# A helical minibinder against GemA

The starting design was a 72-residue minibinder that lay against the regulatory protein GemA, from Chloroflexota, using helix 1, helix 3 and the loop leading into helix 3. All structures and binding effects described here were predicted by computer rather than measured.

Target sequence, possibly a single domain: MQNTPIQKEIAEQDYQAGFTRVMWFAKQARRRGWKLSDRQLVHEIIQRERAARIREKSSLPMIGAEVRSAAWNHGQADALRTLLRAQRENTKKGL

Starting binder: SVEVDQAVEMLRDIAAKAKEKGLDSPEVRSAASELIKAVREGKKTHLEAVDELNDAVNAERRRKKAAGENPD

The two are predicted to dock like this:
Amino acid sequence: MQNTPIQKEIAEQDYQAGFTRVMWFAKQARRRGWKLSDRQLVHEIIQRERAARIREKSSLPMIGAEVRSAAWNHGQADALRTLLRAQRENTKKGL
Amino acid sequence: SVEVDQAVEMLRDIAAKAKEKGLDSPEVRSAASELIKAVREGKKTHLEAVDELNDAVNAERRRKKAAGENPD
Repeated sequence: MQNTPIQKEIAEQDYQAGFTRVMWFAKQARRRGWKLSDRQLVHEIIQRERAARIREKSSLPMIGAEVRSAAWNHGQADALRTLLRAQRENTKKGL
Repeated sequence: SVEVDQAVEMLRDIAAKAKEKGLDSPEVRSAASELIKAVREGKKTHLEAVDELNDAVNAERRRKKAAGENPD
């Protein structure tokens, strides 16, 4: 059965909200002068994808990371990958 | 560790701002305490803990709106 236009729109909104929250978090970290190491970013990505898989298998609300939809967690993982890519590119340039 | 201390500082900031806005329900206060403990114990990542505290604060904001209360 295919997703309805409303279900697709909700998933896209959740994805963008998750992505935006990570970008907000990165901005707060930069303002405080601290960086997440590559290892910390990879760890965060792994946990986001784990949470997305758990969420895909459960519809029940839960307290904690699994409360959020799979789309939210995918958005966060993609934002974290963007940050990791940018950080690695800056290291290659000596920045 | 410095990274853990920084995450704890951000969690305390979120809780303090929630208190200023009248959003520090027992649920929010409990979430802040448990999430700080979880980060210190390595049981949650820094992003996970920050997300969960923000979500608790937002849930309280929505509950007050639904109840006809309007936090400042």

The binder's Gln6, Met10, Leu47 and Val50 covered a largely hydrophobic patch that included the target's Phe25 and Trp34. Around it, binder carboxylates paired with target arginines, while the start of helix 3 hydrogen-bonded to the target's Glu44. Each trial altered the running best, initially this design, and was compared with it.

## Helix 3 and the preceding loop

The first trial, Asp51→Leu, replaced a binder residue that formed a salt bridge with the target's Arg21 and a hydrogen bond with its Gln76. The modelled interface deteriorated sharply, and no reliable pose emerged. Leucine probably left these polar groups without a partner.

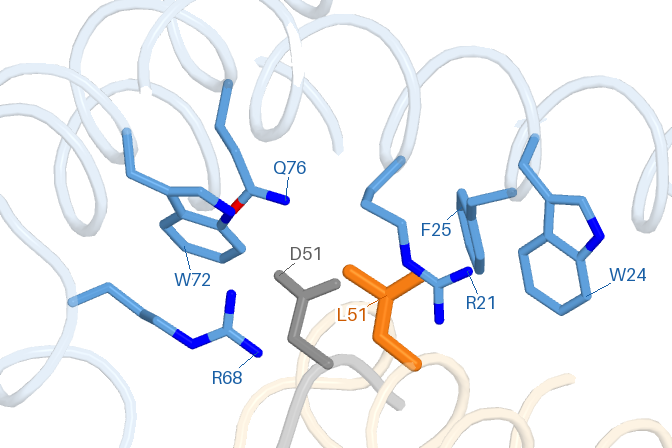
Asp51→Leu near the target's Arg21 and Gln76, with the old side chain gray, the new one orange and target residues blue. The close-ups each come from a single predicted structure, whose polar contacts are dashed; the text goes by what most predictions agree on, which may be fewer bonds.

Leu47→Phe and Asn54→Tyr came together. Leu47 had packed against the target's Val22, Phe25 and Leu80, with a backbone hydrogen bond to Glu44; Asn54 only grazed Arg21 and Trp24. The pair came out behind in the prediction and could not be placed with confidence. Either ring may have crowded the interface.

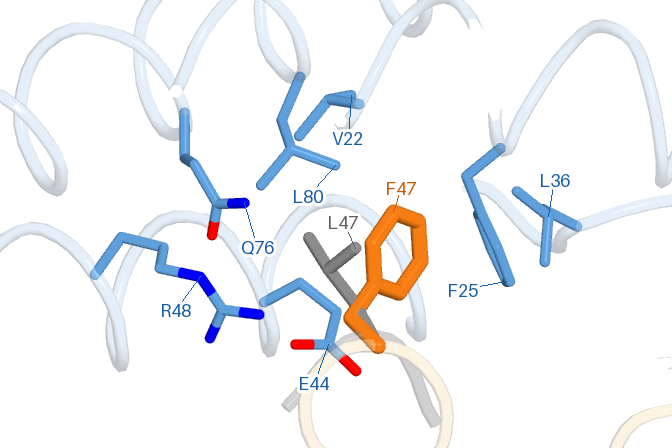
Leu47→Phe among the target's Val22, Phe25 and Leu80.

Thr45→Arg changed the loop residue that hydrogen-bonded to the target's Glu44 and rested against it and Gln47. The predicted loss was large, leaving the binding mode uncertain. Arginine might have paired with the glutamate, but its length probably did not suit so close an approach.

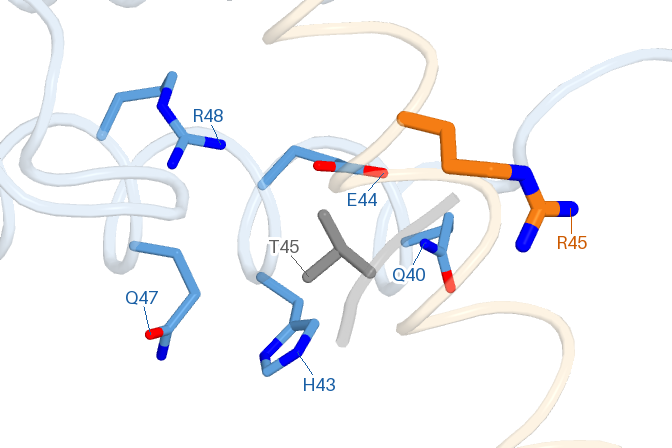
Thr45→Arg, laid onto the earlier design's pose, beside the target's Glu44 and Gln47.

## The aromatic patch and its rim

Met10→Val was combined with Asp55→Glu. Met10 had touched the target's Phe25, Gln28, Arg32 and Trp34, while Asp55 formed salt bridges with Arg21 and Arg68. The modelled interaction got weaker, with no dependable pose. Valine may have underfilled the patch, or glutamate may have misplaced the charge; the trial could not separate them.

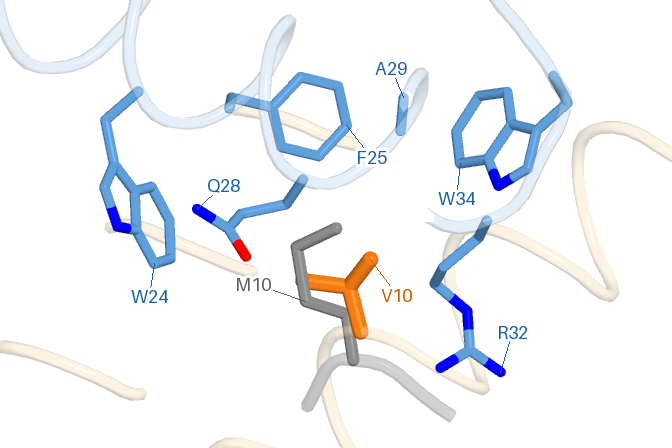
Met10→Val facing the target's Phe25, Gln28, Arg32 and Trp34.

Thr45→His put a ring in place of the hydroxyl beside the target's Glu44. This was predicted to weaken binding greatly, and the model found no convincing arrangement. Like arginine, histidine may have been too bulky here.

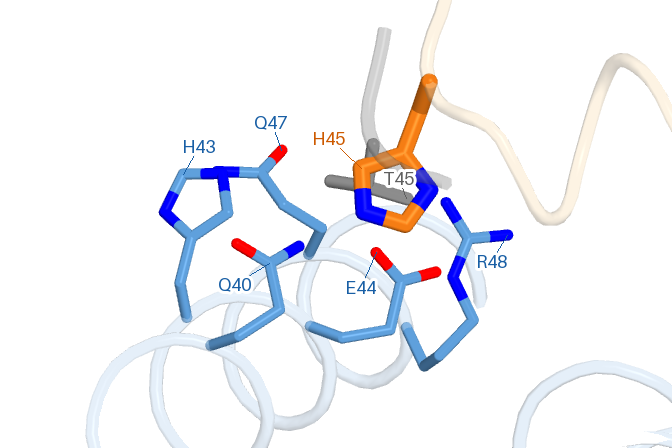
Thr45→His near the target's His43, Glu44 and Gln47.

Met10→Phe exchanged the flexible chain lying across the target's Phe25 and Trp34 for an aromatic one. The modelled interface improved, and this became the running best. Phe10 packed against the target's Trp24, Phe25, Gln28 and Trp34, and the binder's Glu3 gained a hydrogen bond to the target's Ser37 backbone. A rigid ring probably filled this aromatic surface better.

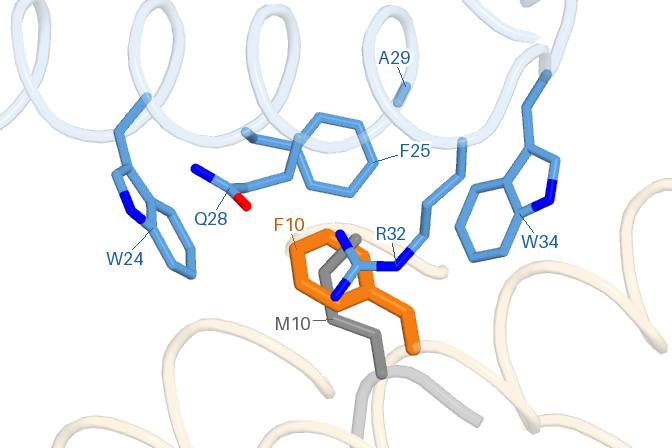
Met10→Phe among the target's Trp24, Phe25, Gln28 and Trp34.

## Helix 1 and the start of helix 3

Glu3→Ser and Glu9→Ile were tried together. Glu3 had hydrogen-bonded to both backbone and side chain of the target's Ser37, and Glu9 leaned on Trp34. The result was a predicted loss. Ser3 bonded to the target's Gln40 instead, Ile9 made no lasting contact, and the binder's His46 left Gln40. Losing the Ser37 anchor may have mattered, though neither replacement was tested alone.

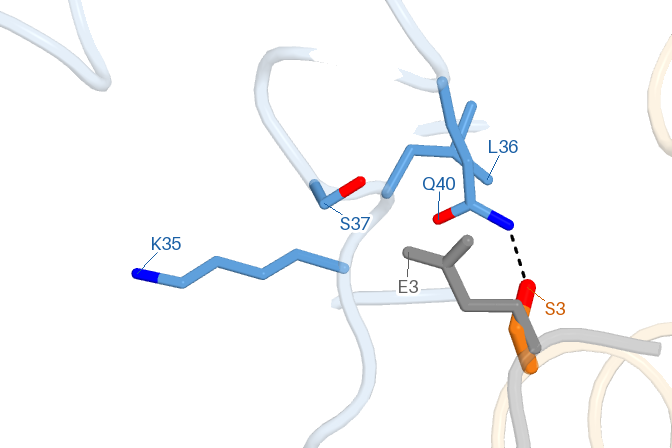
Glu3→Ser beside the target's Ser37 and Gln40.

Thr45→Ser removed a methyl group from a residue touching the target's His43, Glu44 and Gln47. The prediction was essentially unchanged, so the running best kept threonine. Serine lost the packing but retained the Glu44 hydrogen bond, suggesting that the hydroxyl mattered more than the methyl.

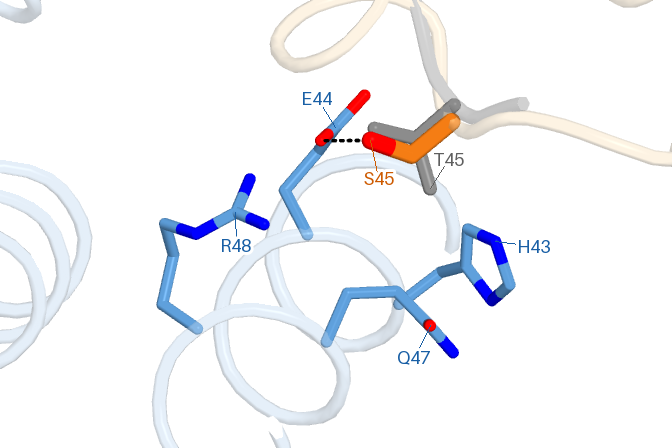
Thr45→Ser next to the target's His43, Glu44 and Gln47.

Gln6→Phe introduced a ring where glutamine lay against the target's Trp34. The variant came out behind in the prediction. Phe6 touched the target's Ala29 and Trp34, but the binder's Phe10 lost Trp34, so the two rings apparently competed.

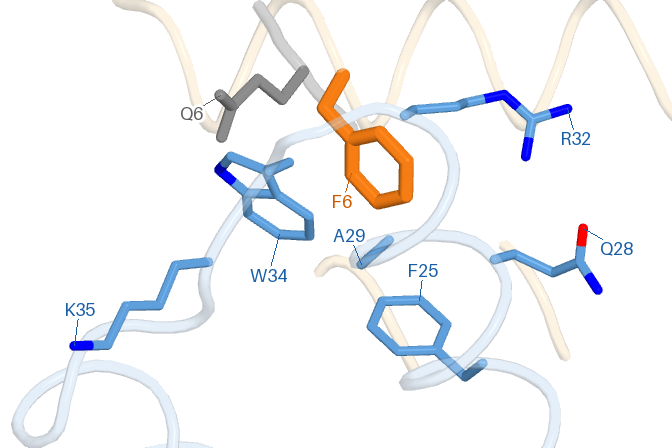
Gln6→Phe near the target's Ala29 and Trp34.

His46→Tyr altered the first turn of helix 3, where histidine packed against the target's Gln40 and its backbone bonded to Glu44. The modelled interaction got stronger, and Tyr46 joined Phe10 in the running best. Tyrosine kept both contacts and also reached the target's Trp34 and Leu36. The binder's Gln6 gained a hydrogen bond to Trp34, and Ala7 packed against it. The longer ring probably helped enclose that tryptophan.

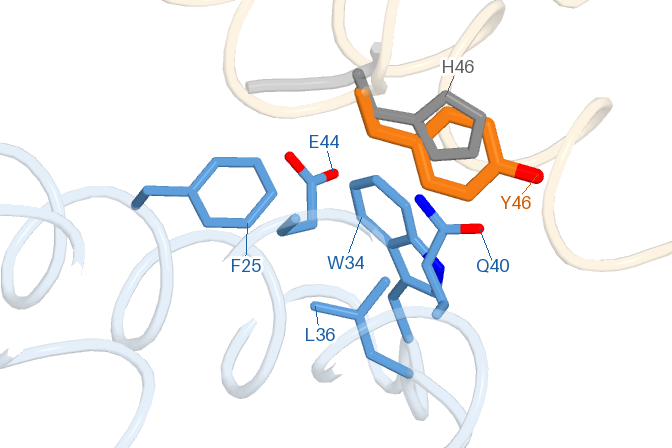
His46→Tyr among the target's Trp34, Leu36, Gln40 and Glu44.

Glu3→Arg was paired with Asp13→Glu. Glu3 had held the target's Ser37, while Asp13 packed and formed a salt bridge with Arg32. Together they produced a large predicted loss. Glu13 kept the salt bridge, but Arg3 found no stable partner, and the binder's Gln6 hydrogen bond and Ala7 contact with Trp34 disappeared. Arginine cannot accept hydrogen bonds as glutamate does, a plausible cause, although Glu13 may have contributed.

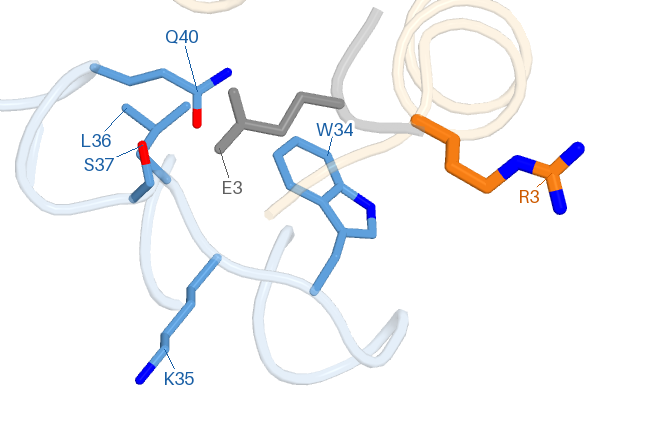
Glu3→Arg by the target's Lys35, Leu36 and Ser37.

Phe10→Trp enlarged the ring that by now touched the target's Trp24, Phe25, Gln28, Arg32 and Trp34. The modelled interface deteriorated markedly. Trp10 kept those neighbours and added Ala29, but the binder's Leu47 lost the target's Val22, and Val50 lost Trp24. The indole may have propped helix 3 away from the surface.

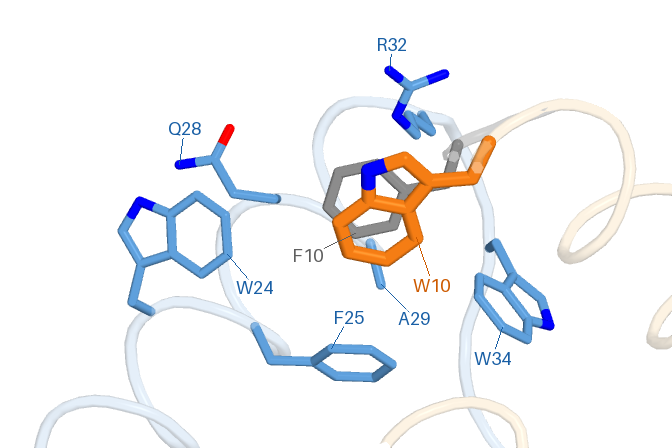
Phe10→Trp against the target's Trp24, Phe25, Ala29 and Trp34.

## Polar anchors and neighbouring packing

Thr45→Ser returned alongside Asp51→Asn. Thr45 still bonded to the target's Glu44; Asp51 paired with Arg21, bonded to Gln76 and touched Trp72. The combination came out ahead in the prediction, and both replacements were carried forward. Ser45 kept the Glu44 bond, while Asn51 traded the salt bridge for hydrogen bonds to Arg21 and retained its other partners.

Elsewhere, the binder's Phe10, Leu47 and Asn54 gained packing on the target's Ala29, Arg48 and Arg21 respectively, while Tyr46, Glu48 and Val50 lost some. Serine's earlier neutrality points toward Asn51, but that replacement was never isolated. Given leucine's result, position 51 seemed to need hydrogen bonding more than charge.

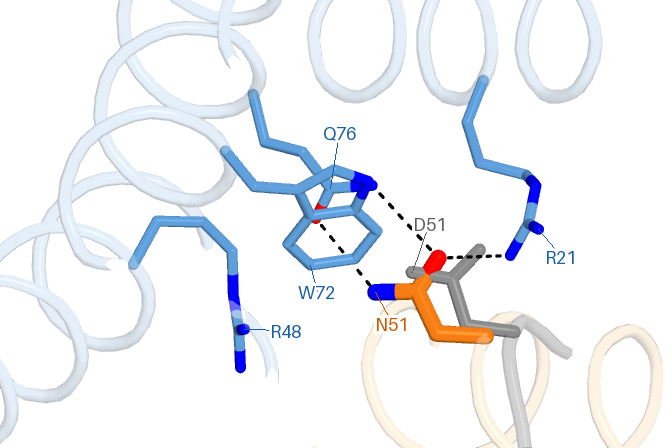
Asp51→Asn among the target's Arg21, Trp72 and Gln76.

Gln6→Phe was tried on this new background, where glutamine still packed against the target's Trp34. It was predicted to weaken binding severely. Phe6 touched the target's Gln28, Arg32 and Trp34, while the binder's Ala7 lost Trp34 and Phe10 lost both Trp34 and Ala29. Again the added ring seemed to displace existing packing.

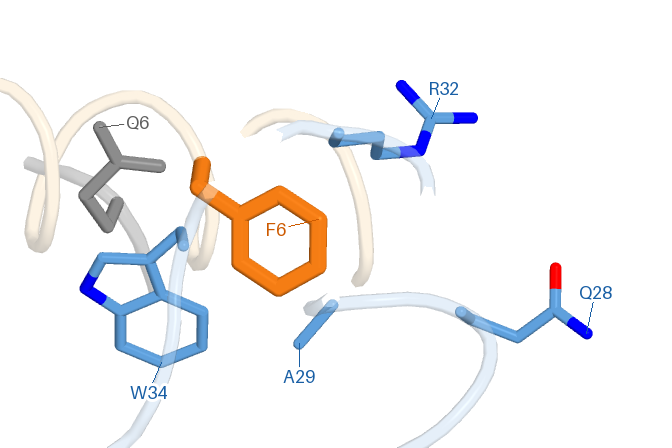
Gln6→Phe near the target's Gln28, Arg32 and Trp34.

Ser45→Asn substituted an amide for the hydroxyl bonded to the target's Glu44. The modelled interaction got much weaker, and no trustworthy pose remained. With the other variants here, this suggested a need for a compact hydroxyl rather than polarity alone.

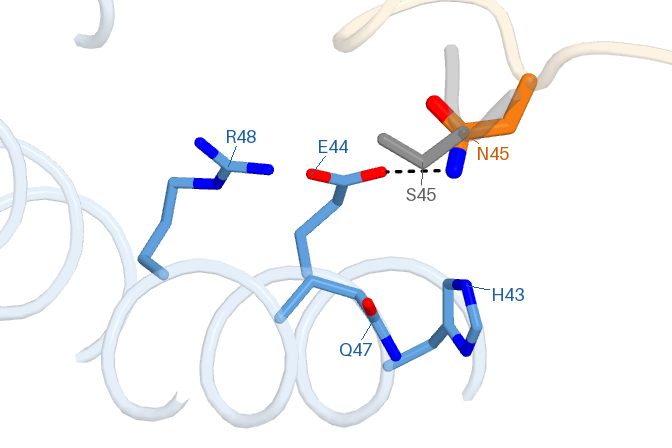
Ser45→Asn beside the target's Glu44 and Gln47.

Leu47→Asn changed a residue packed against the target's Val22, Phe25, Glu44, Arg48 and Leu80. The variant fell far behind in the prediction, without a well-defined pose. Burying an amide in this largely greasy pocket was probably costly.

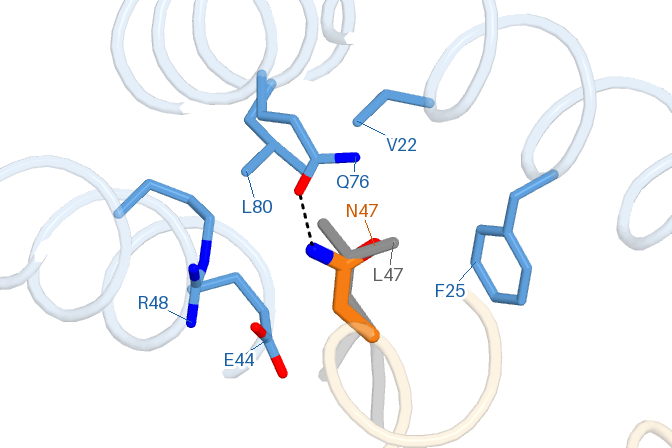
Leu47→Asn facing the target's Val22, Phe25 and Leu80.

## What GemA wants from a binder

The best design overall carried Met10→Phe, Thr45→Ser, His46→Tyr and Asp51→Asn. It came out far ahead of the start in the prediction, with a confidently modelled interface.

Final binder: SVEVDQAVEFLRDIAAKAKEKGLDSPEVRSAASELIKAVREGKKSYLEAVNELNDAVNAERRRKKAAGENPD

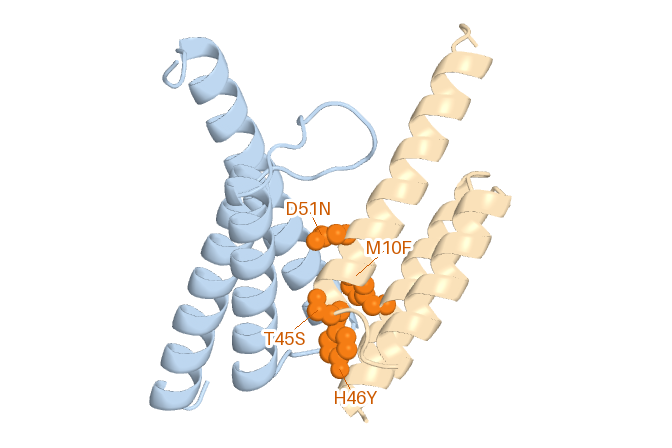
The final complex, with the target pale blue, the binder pale orange and side chains differing from the start as orange spheres.

The predictions favor a closely fitted hydrophobic centre: phenylalanine at binder position 10 across the target's Phe25 and Trp34, tyrosine at 46 reaching Trp34 and Gln40, and leucine at 47 against Val22, Phe25 and Leu80. They disfavor extra bulk, whether tryptophan at 10 or phenylalanine in place of Gln6, and an amide at 47.

Around that centre, they favor serine or threonine at binder position 45 for the target's Glu44, avoiding larger residues, and asparagine or aspartate at 51 for Arg21 and Gln76, avoiding leucine. More tentatively, since these were changed only in pairs, they favor keeping the binder's Glu3 at the target's Ser37, Asp13 at Arg32, and Asp55 between Arg21 and Arg68.